# Substitutions in a nanobody designed against a PadR-family protein

The target is a transcription regulator PadR N-terminal domain-containing protein from Actinomycetes.

Target sequence: MNAKRITAPLLDVLEVLADAFQRDEEPHGWTIMKAIKRSGPTVYGVLERLEEWGWVVGTWEDLPPDENRPRRRFYRLTPNGRVEAAALLAQRRPAAVVAARRSLPGGAV

Starting nanobody (VHH), numbered sequentially along the chain: QVQLQESGGGLVQAGGSLRLSCAASGNSSDIKNLGWYRQAPGKEREFVAAILEGDRTIYADSVKGRFTISRDNAKNTVYLQMNSLKPEDTAVYYCASLLTFYWGQGTQVTVSS

Predicted starting complex, target first:
Amino acid sequence: MNAKRITAPLLDVLEVLADAFQRDEEPHGWTIMKAIKRSGPTVYGVLERLEEWGWVVGTWEDLPPDENRPRRRFYRLTPNGRVEAAALLAQRRPAAVVAARRSLPGGAV
Amino acid sequence: QVQLQESGGGLVQAGGSLRLSCAASGNSSDIKNLGWYRQAPGKEREFVAAILEGDRTIYADSVKGRFTISRDNAKNTVYLQMNSLKPEDTAVYYCASLLTFYWGQGTQVTVSS
């Protein structure tokens, strides 16, 4: 593999994970799909690549044996993933960085 | 919670230099990746430069070779040395915590001909 391919869906997923990191949260796949309004195959394909790169780690929910529902996989940025996401989003998505922030500094009352 | 305080802005002639400072306070993990953005009147905020964990630096093409970002970890302060300034560098410059999306209040840089 020569170079990592950086696609719009991949940047969208990184934005969600960066926002979740700020809020000390770990979203699962369908939360990510809803946030960026993309299909499951697209989102899970991106997450698989990010895990392969070591930028994201997924952890399966540990359900009791008597729970009768599918396990969820929760995702978070790794330490390396946070550095790489910061670099990519700063350069490729300045508007997304501004839009995802809290109120502007000195936000008016 | 992160607070970012910019300083060092002002009026300078084209070809001149300024050094901006950004003093950061808050959770140490939230201030490891800091950057500078700028916004000229009527334009969107644009990326200028960043310093990341491990002192990795990145620059917008428009400032490469003229601007240098550096950090003093003991003071939790990031600097933007701006040389060979041009009128098109005129903007409000903002310090930001990357990934965690905290912003400073901004400092005005005005480059006159």
């Amino acid at each position: 593999m020569n170079a990592k391919r950086i696609t719009a869906p991949l940047l969208d997923v990184l934005e969600v994970l960066a926002d979740a990191f700020q809020r000390d949260e770990e979203p699962h796949g369908w939360t990510i799909m809803k946030a960026i309004k993309r299909s499951g195959p697209t989102v899970y394909g991106v997450l698989e690549r990010l895990e392969e790169w070591g930028w994201v780690v997924g952890t399966w929910e540990d359900l009791p044996p008597d729970e009768n529902r599918p396990r969820r996989r929760f995702y978070r940025l790794t330490p390396n993933g946070r550095v790489e996401a910061a670099a990519l989003l700063a350069q490729r998505r300045p508007a997304a960085v501004v839009a995802a922030r809290r109120s502007l500094p000195g936000g008016a009352v | 919670q992160v607070q970012l305080q910019e300083s060092g802005g002002g009026l300078v002639q084209a070809g001149g230099s300024l050094r901006l400072s950004c003093a950061a306070s808050g959770n140490s993990s939230d201030i490891k990746n800091l950057g500078w953005y700028r916004q000229a009147p009527g334009k969107e905020r644009e990326f200028v430069a960043a310093i990341l964990e491990g002192d990795r630096t990145i620059y917008a093409d428009s400032v490469k070779g003229r601007f240098t970002i550096s950090r003093d970890n003991a003071k939790n302060t990031v600097y933007l040395q701006m040389n060979s300034l041009k009128p098109e560098d005129t903007a409000v410059y903002y310090c930001a915590s990357l990934l965690t999306f905290y912003w400073g209040q901004g400092t005005q840089v005005t480059v006159s001909s």

Every structure here, and every gain, loss or lack of change in binding, is a computed estimate rather than a measurement.

## Trial 1

Is E53L+F101T likely to strengthen the starting nanobody's binding? No, it probably weakens it.

Binder E53, in CDR2, only grazes target V83, whereas F101, in CDR3, rests against target A18, Q22, V97, A100 and R101. The variant cannot be placed reliably on the target. A small threonine may cover too little of the surface that phenylalanine fills, although the paired substitutions leave the cause uncertain. The starting sequence remains the working design.

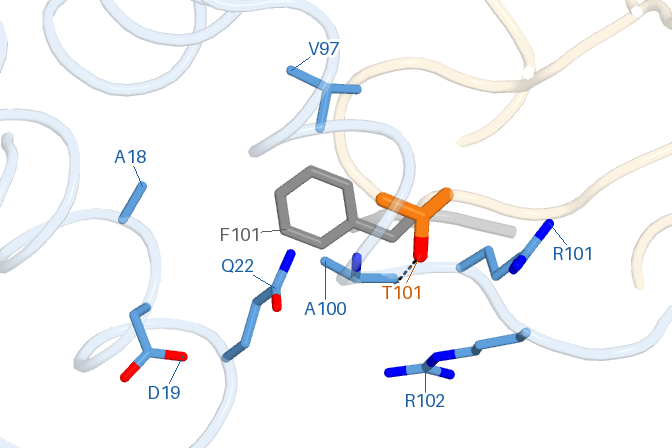
F101T near target A18, Q22, V97 and R101, with the old side chain gray, the new one orange and target residues blue, as in all the close-ups. The close-ups each come from a single predicted structure, whose polar contacts are dashed; some don't hold up in repeat predictions, and the text doesn't count them.

## Trial 2

True or false: L99Y+Y102R would boost the binder's predicted affinity. False; it goes down.

Both positions lie in CDR3. Binder L99 nestles among target A18, F21, R82 and A86, while Y102 has no lasting contact. No dependable binding geometry emerges for the variant. Tyrosine may be too bulky for the leucine's place, but the new arginine could also contribute. The pair is dropped.

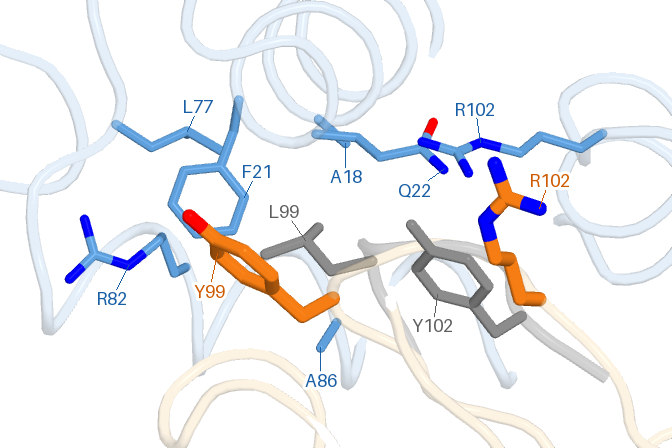
L99Y+Y102R laid onto the earlier design's pose, near target A18, F21, R82 and A86.

## Trial 3

What is the predicted binding consequence of L98R+Y102F? Greatly reduced binding.

Binder L98, in CDR3, lies against target A86, and Y102 has no regular partner. With both replaced, the model finds no convincing way to dock the nanobody. An alanine methyl group suits a leucine neighbor and offers nothing to arginine's charge, though this trial alone cannot separate the substitutions. The working design is unchanged.

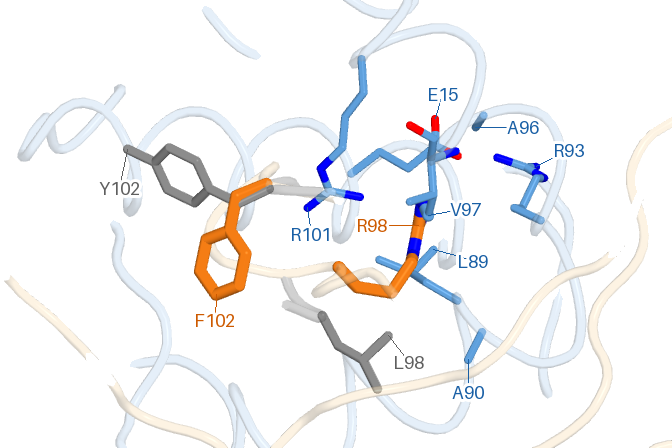
L98R+Y102F, with target L89, A90, R93 and V97 among the residues drawn.

## Trial 4

Does computed binding rise after Y102F alone? No, it stays about flat.

Neither ring holds a steady contact with the target, so removing the hydroxyl plausibly costs little. Binder L99 loses touch with target A18, with no clear penalty. This result points to L98R as the likely source of the loss in trial 3. Y102F is not carried forward.

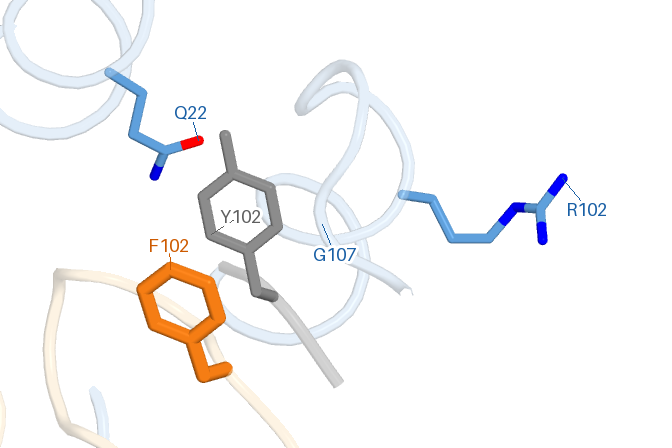
Y102F near target Q22, R102 and G107.

## Trial 5

Is the F101R variant likely to gain or lose affinity? It is likely to gain a great deal.

The binder's phenylalanine lies against target A18, Q22, V97, A100 and R101. Arginine instead packs along target E15 and V97 and forms salt bridges with E15 and D19. These acids sit one helical turn apart, a good arrangement for a long, positive side chain, and that pairing probably drives the gain.

The nanobody also repositions. Its S29 meets target F21, its T100 leans on target Q22, and its Y102 hydrogen-bonds to that same glutamine, while framework R45 leaves target V98. The F101R variant becomes the working design.

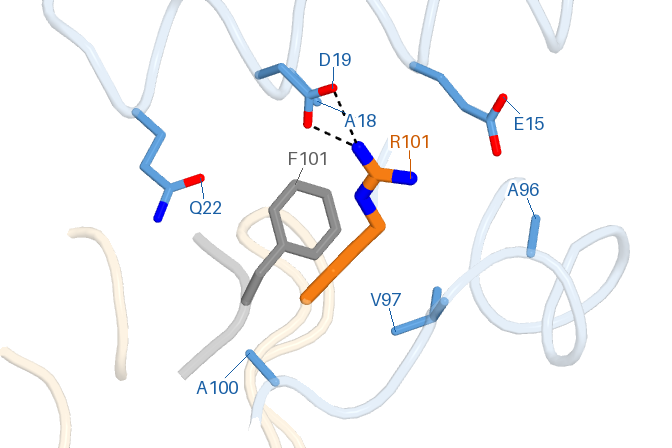
F101R near target E15, A18, D19, Q22 and V97.

## Trial 6

Is the predicted effect of T100A on affinity positive, negative or null? Strongly negative.

Binder T100, in CDR3, presses against target Q22, which the shorter alanine hardly reaches. The backbone of binder L99 gains a hydrogen bond to Q22, but binder S29 parts from target F21, and binder R101 loses both its salt bridge to E15 and its contact with V97. Threonine may therefore help brace the loop in this design, and it stays.

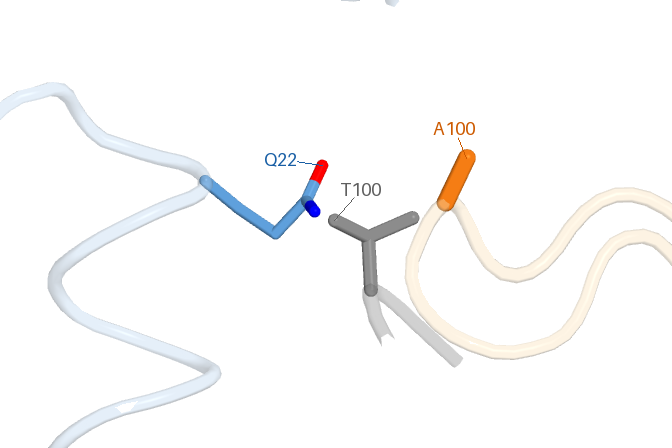
T100A beside target Q22.

## Trial 7

Is S29G+L52K likely to strengthen binding? No, it probably weakens it severely.

Binder S29, in CDR1, touches target F21, and L52, in CDR2, sits on target V83 and A87. The variant has no trustworthy modelled placement. Glycine removes a side chain and may loosen CDR1, while lysine brings charge to a nonpolar patch. Either could be responsible, and neither is kept.

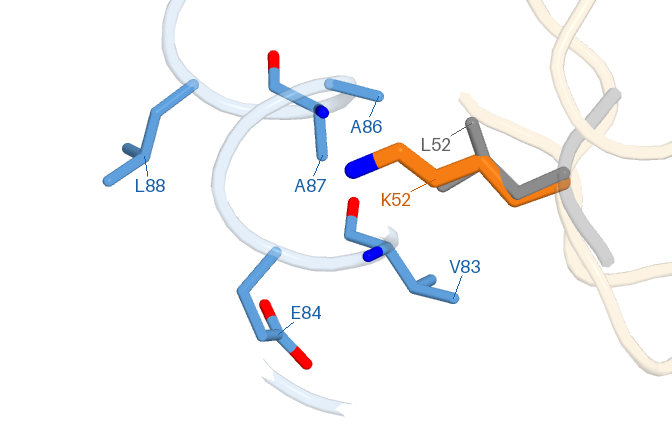
L52K laid onto the earlier design's pose, near target V83, E84 and A87.

## Trial 8

True or false: R56E would boost the computed affinity. False; it drops sharply.

Binder R56, in CDR2, forms a salt bridge with target E84. With glutamate there, the nanobody's position becomes uncertain. The likely explanation is that an attraction has been removed and a repulsion between acids put in its place. The working design keeps R56.

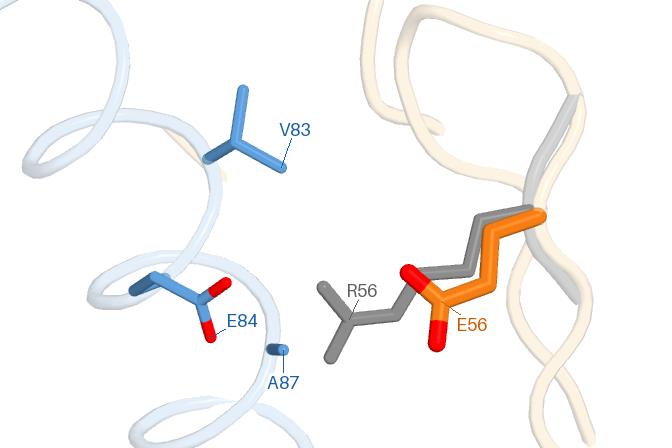
R56E laid onto the earlier design's pose, near target V83, E84 and A87.

## Trial 9

What does L52F do to predicted binding? It reduces binding substantially.

Phenylalanine retains the leucine's contacts with target V83 and A87 and adds A86, but the nanobody shifts. Binder N33 comes away from target A86, binder L98 from target A90, and binder R101 loses its salt bridge to E15. The rigid ring seems too large for this patch, gaining local contact at the expense of the wider fit. L52 is retained.

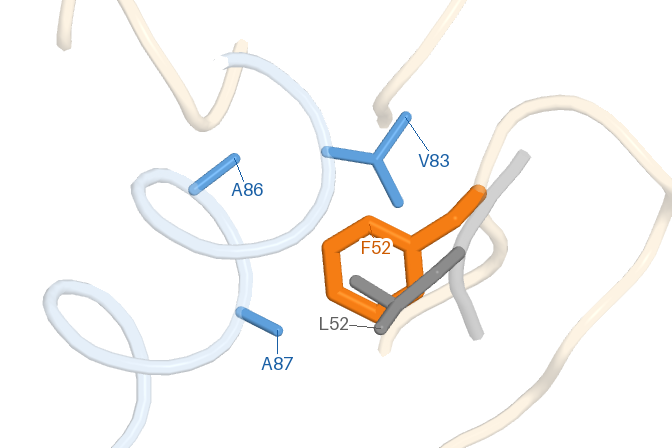
L52F beside target V83, A86 and A87.

## Trial 10

Does modelled binding rise after Y102V? Yes, it rises.

In the working design, binder Y102 touches target Q22 and hydrogen-bonds to it. Valine has no persistent target contact, and binder R101 also loses its packing against target V97. The contacts do not explain the gain. A compact, β-branched residue might suit the shape of CDR3, but that is conjecture. The working design now carries F101R+Y102V.

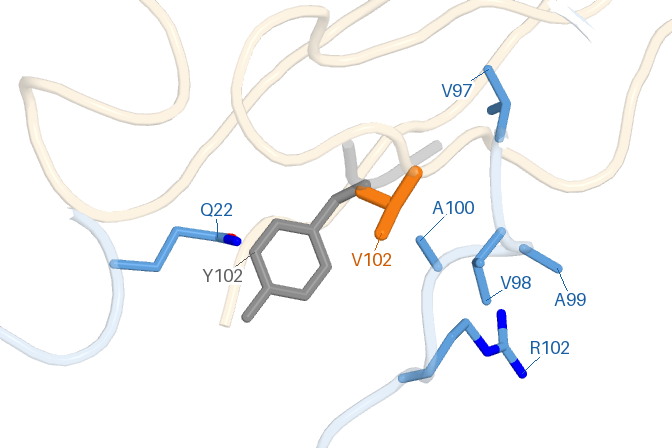
Y102V near target Q22, V97, V98, A99 and A100.

## Trial 11

Is the S29F+T100A variant likely to gain or lose affinity? It is likely to lose affinity.

Binder S29 contacts target F21, but phenylalanine does not take up that contact and merely brushes target R82. Alanine at binder position 100 gives up most of the threonine's contact with target Q22. Both substitutions loosen contact with neighboring target residues, so the loss cannot be assigned to either one. The pair is set aside.

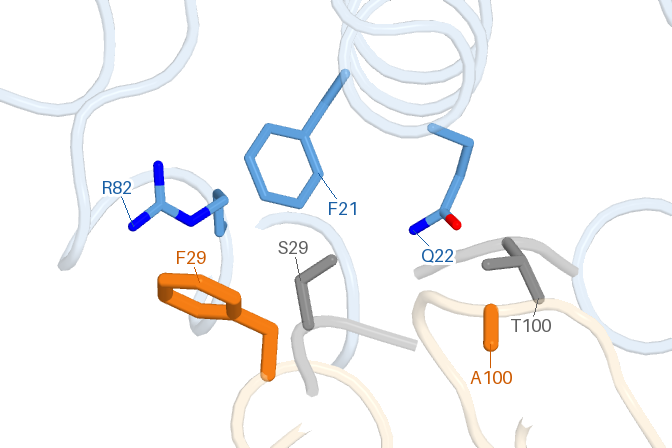
S29F+T100A near target F21, Q22 and R82.

## Trial 12

With V102 now in the binder, is the predicted effect of T100A alone positive, negative or null? Strongly negative.

Alanine again falls almost out of reach of target Q22. Binder L52 picks up contact with target A87, which evidently does not compensate. As in trial 6, threonine appears useful when nothing replaces its contact with the glutamine. The working design stands.

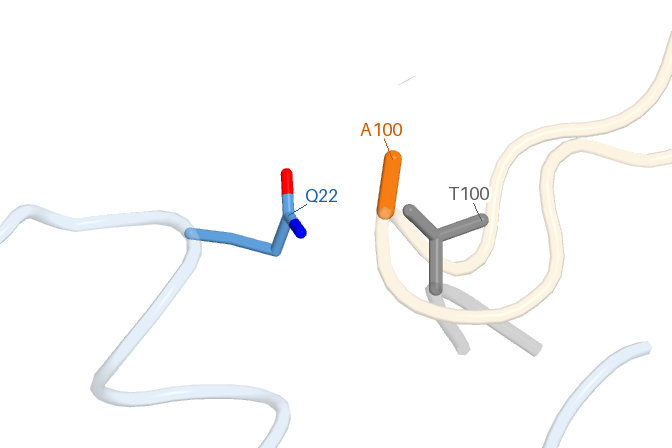
T100A next to target Q22.

## Trial 13

Is D30N likely to strengthen binding? No, it probably weakens it considerably.

This CDR1 substitution swaps a negative carboxylate for a neutral amide, and neither engages the target consistently. The nanobody nevertheless moves: its S29 leaves target F21, and its L99 leaves target A18 and F21, while its L52 gains A87. The damage seems indirect, perhaps arising from a change in loop shape. D30N is not adopted here.

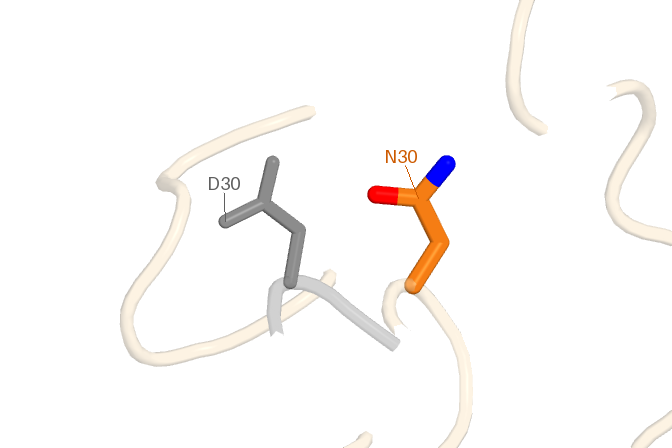
D30N, with no target residue close enough to be drawn.

## Trial 14

True or false: R56H would boost the expected affinity. False; it falls steeply.

Histidine is shorter than arginine and mostly uncharged at neutral pH. It loses the salt bridge to target E84 and finds no other stable partner. Binder E53 also slips off target V83, and binder L98 off target A86. Together with trial 8, this suggests that the position needs positive charge and reach, and that merely avoiding an acid is insufficient. R56 stays.

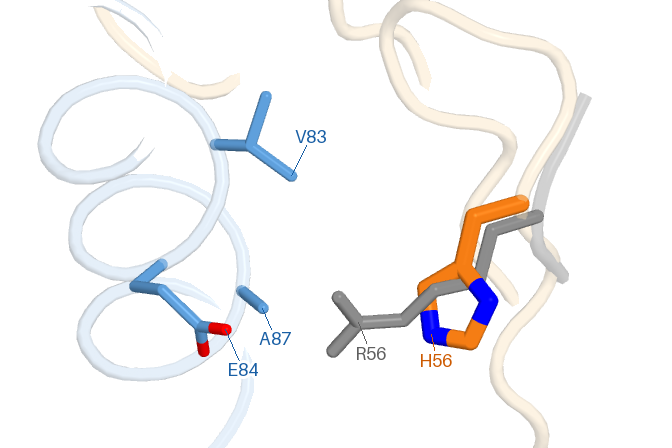
R56H near target V83, E84 and A87.

## Trial 15

What is the predicted binding consequence of D30N+T100A? Enhanced binding.

Binder N30 now hydrogen-bonds to target Q22, which D30 does not do, while binder A100 only skims the glutamine that T100 packs against. Binder L52 gains target A87, and binder L99 gives up A18 and A86.

Each substitution alone causes a large predicted loss on this same working design, so the benefit belongs to the combination. One reading is that alanine clears room around Q22 and asparagine supplies a replacement interaction. Both join the working design.

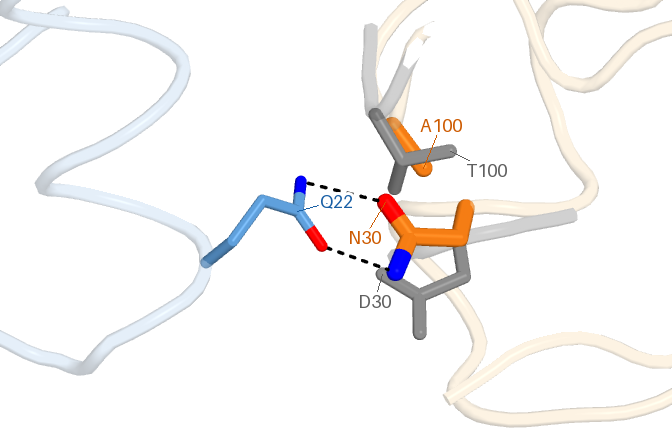
D30N+T100A beside target Q22.

## Trial 16

Does computed binding rise after L99W? No, it falls a long way.

Binder L99 sits against target F21 and R82. Tryptophan extends to A18, L77 and A86 as well, but displaces the nanobody. Binder Y37 and A96 meet target V98, and binder L98 trades target A86 for V97. Meanwhile, binder R101 stops packing against target E15 and L89. The bulky indole probably disturbs a better arrangement than it creates, so leucine remains.

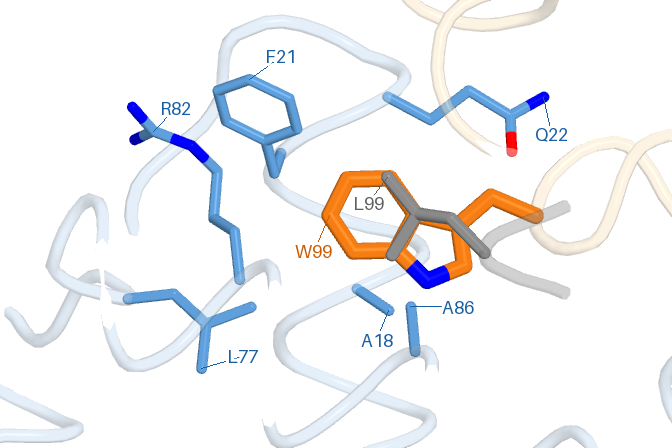
L99W among target A18, F21, L77, R82 and A86.

## Trial 17

Is the L99Y variant likely to gain or lose affinity? It is likely to lose a great deal.

Tyrosine keeps the leucine's contacts with target F21 and R82 and adds A18, Q22, A86 and V97. It hydrogen-bonds to the backbone at target R82 and A86, and its own backbone bonds to that of V97. However, the nanobody shifts again. Binder R101 gains a hydrogen bond to target Q22 and contact with V98, but CDR1 loses the links from S29 to target F21, N30 to Q22 and N33 to A86.

As with tryptophan, and consistent with trial 2, a large aromatic here appears to compromise the rest of the interface. L99Y is discarded.

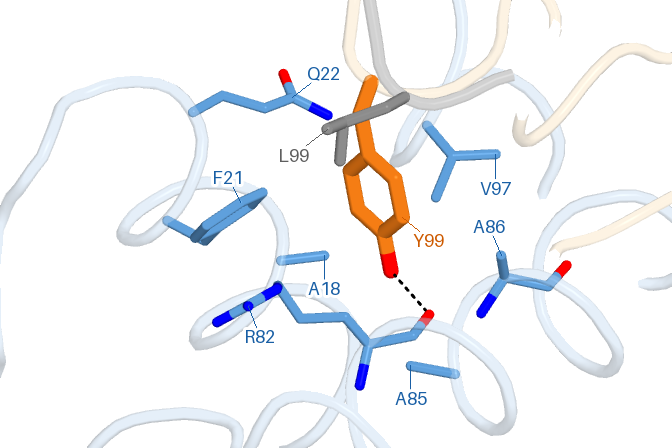
L99Y with the old binder laid onto the new pose, near target A18, F21, R82, A86 and V97.

## The final design and what the target favors

The best design overall is the one from trial 15, carrying D30N+T100A+F101R+Y102V. It is predicted to bind far better than the starting nanobody, and its interface is modelled with confidence.

Final sequence: QVQLQESGGGLVQAGGSLRLSCAASGNSSNIKNLGWYRQAPGKEREFVAAILEGDRTIYADSVKGRFTISRDNAKNTVYLQMNSLKPEDTAVYYCASLLARVWGQGTQVTVSS

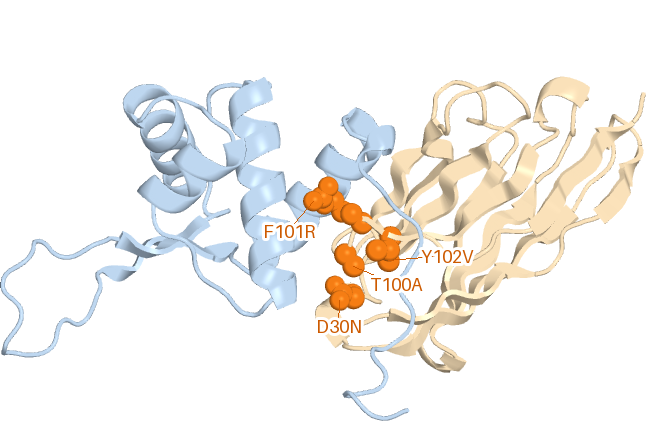
The whole final complex, with the target pale blue, the binder pale orange and the side chains that differ from the start shown as orange spheres.

The predictions favor long, positive side chains opposite the target's acids: binder R101 for E15 and D19, and binder R56 for E84. On the nonpolar helix surfaces they favor leucines, with binder L52 on target V83 and A87, L98 on A86 and A90, and L99 on F21 and the stem of R82.

Around target F21 and Q22, small and polar residues fare best. Binder S29 touches F21, while Q22 is served by binder T100 or, better, by N30 paired with A100. Valine is preferred at binder position 102 and rests on target A100 in the final model.

The framework also carries part of the interface, though no trial varies it. Binder Y37 and F47 cover the area around target A90, and W103 lies along the target loop, making backbone hydrogen bonds with V98 and A100.

The predictions argue against losing the positive charge at binder position 56, placing aromatics at 52 or 99, and introducing N30 or A100 without the other. Charge at 52 or 98 also looks unfavorable, although it appears only in paired substitutions. Against this target, extra contacts from a larger side chain tend not to repay the loss of the surrounding fit.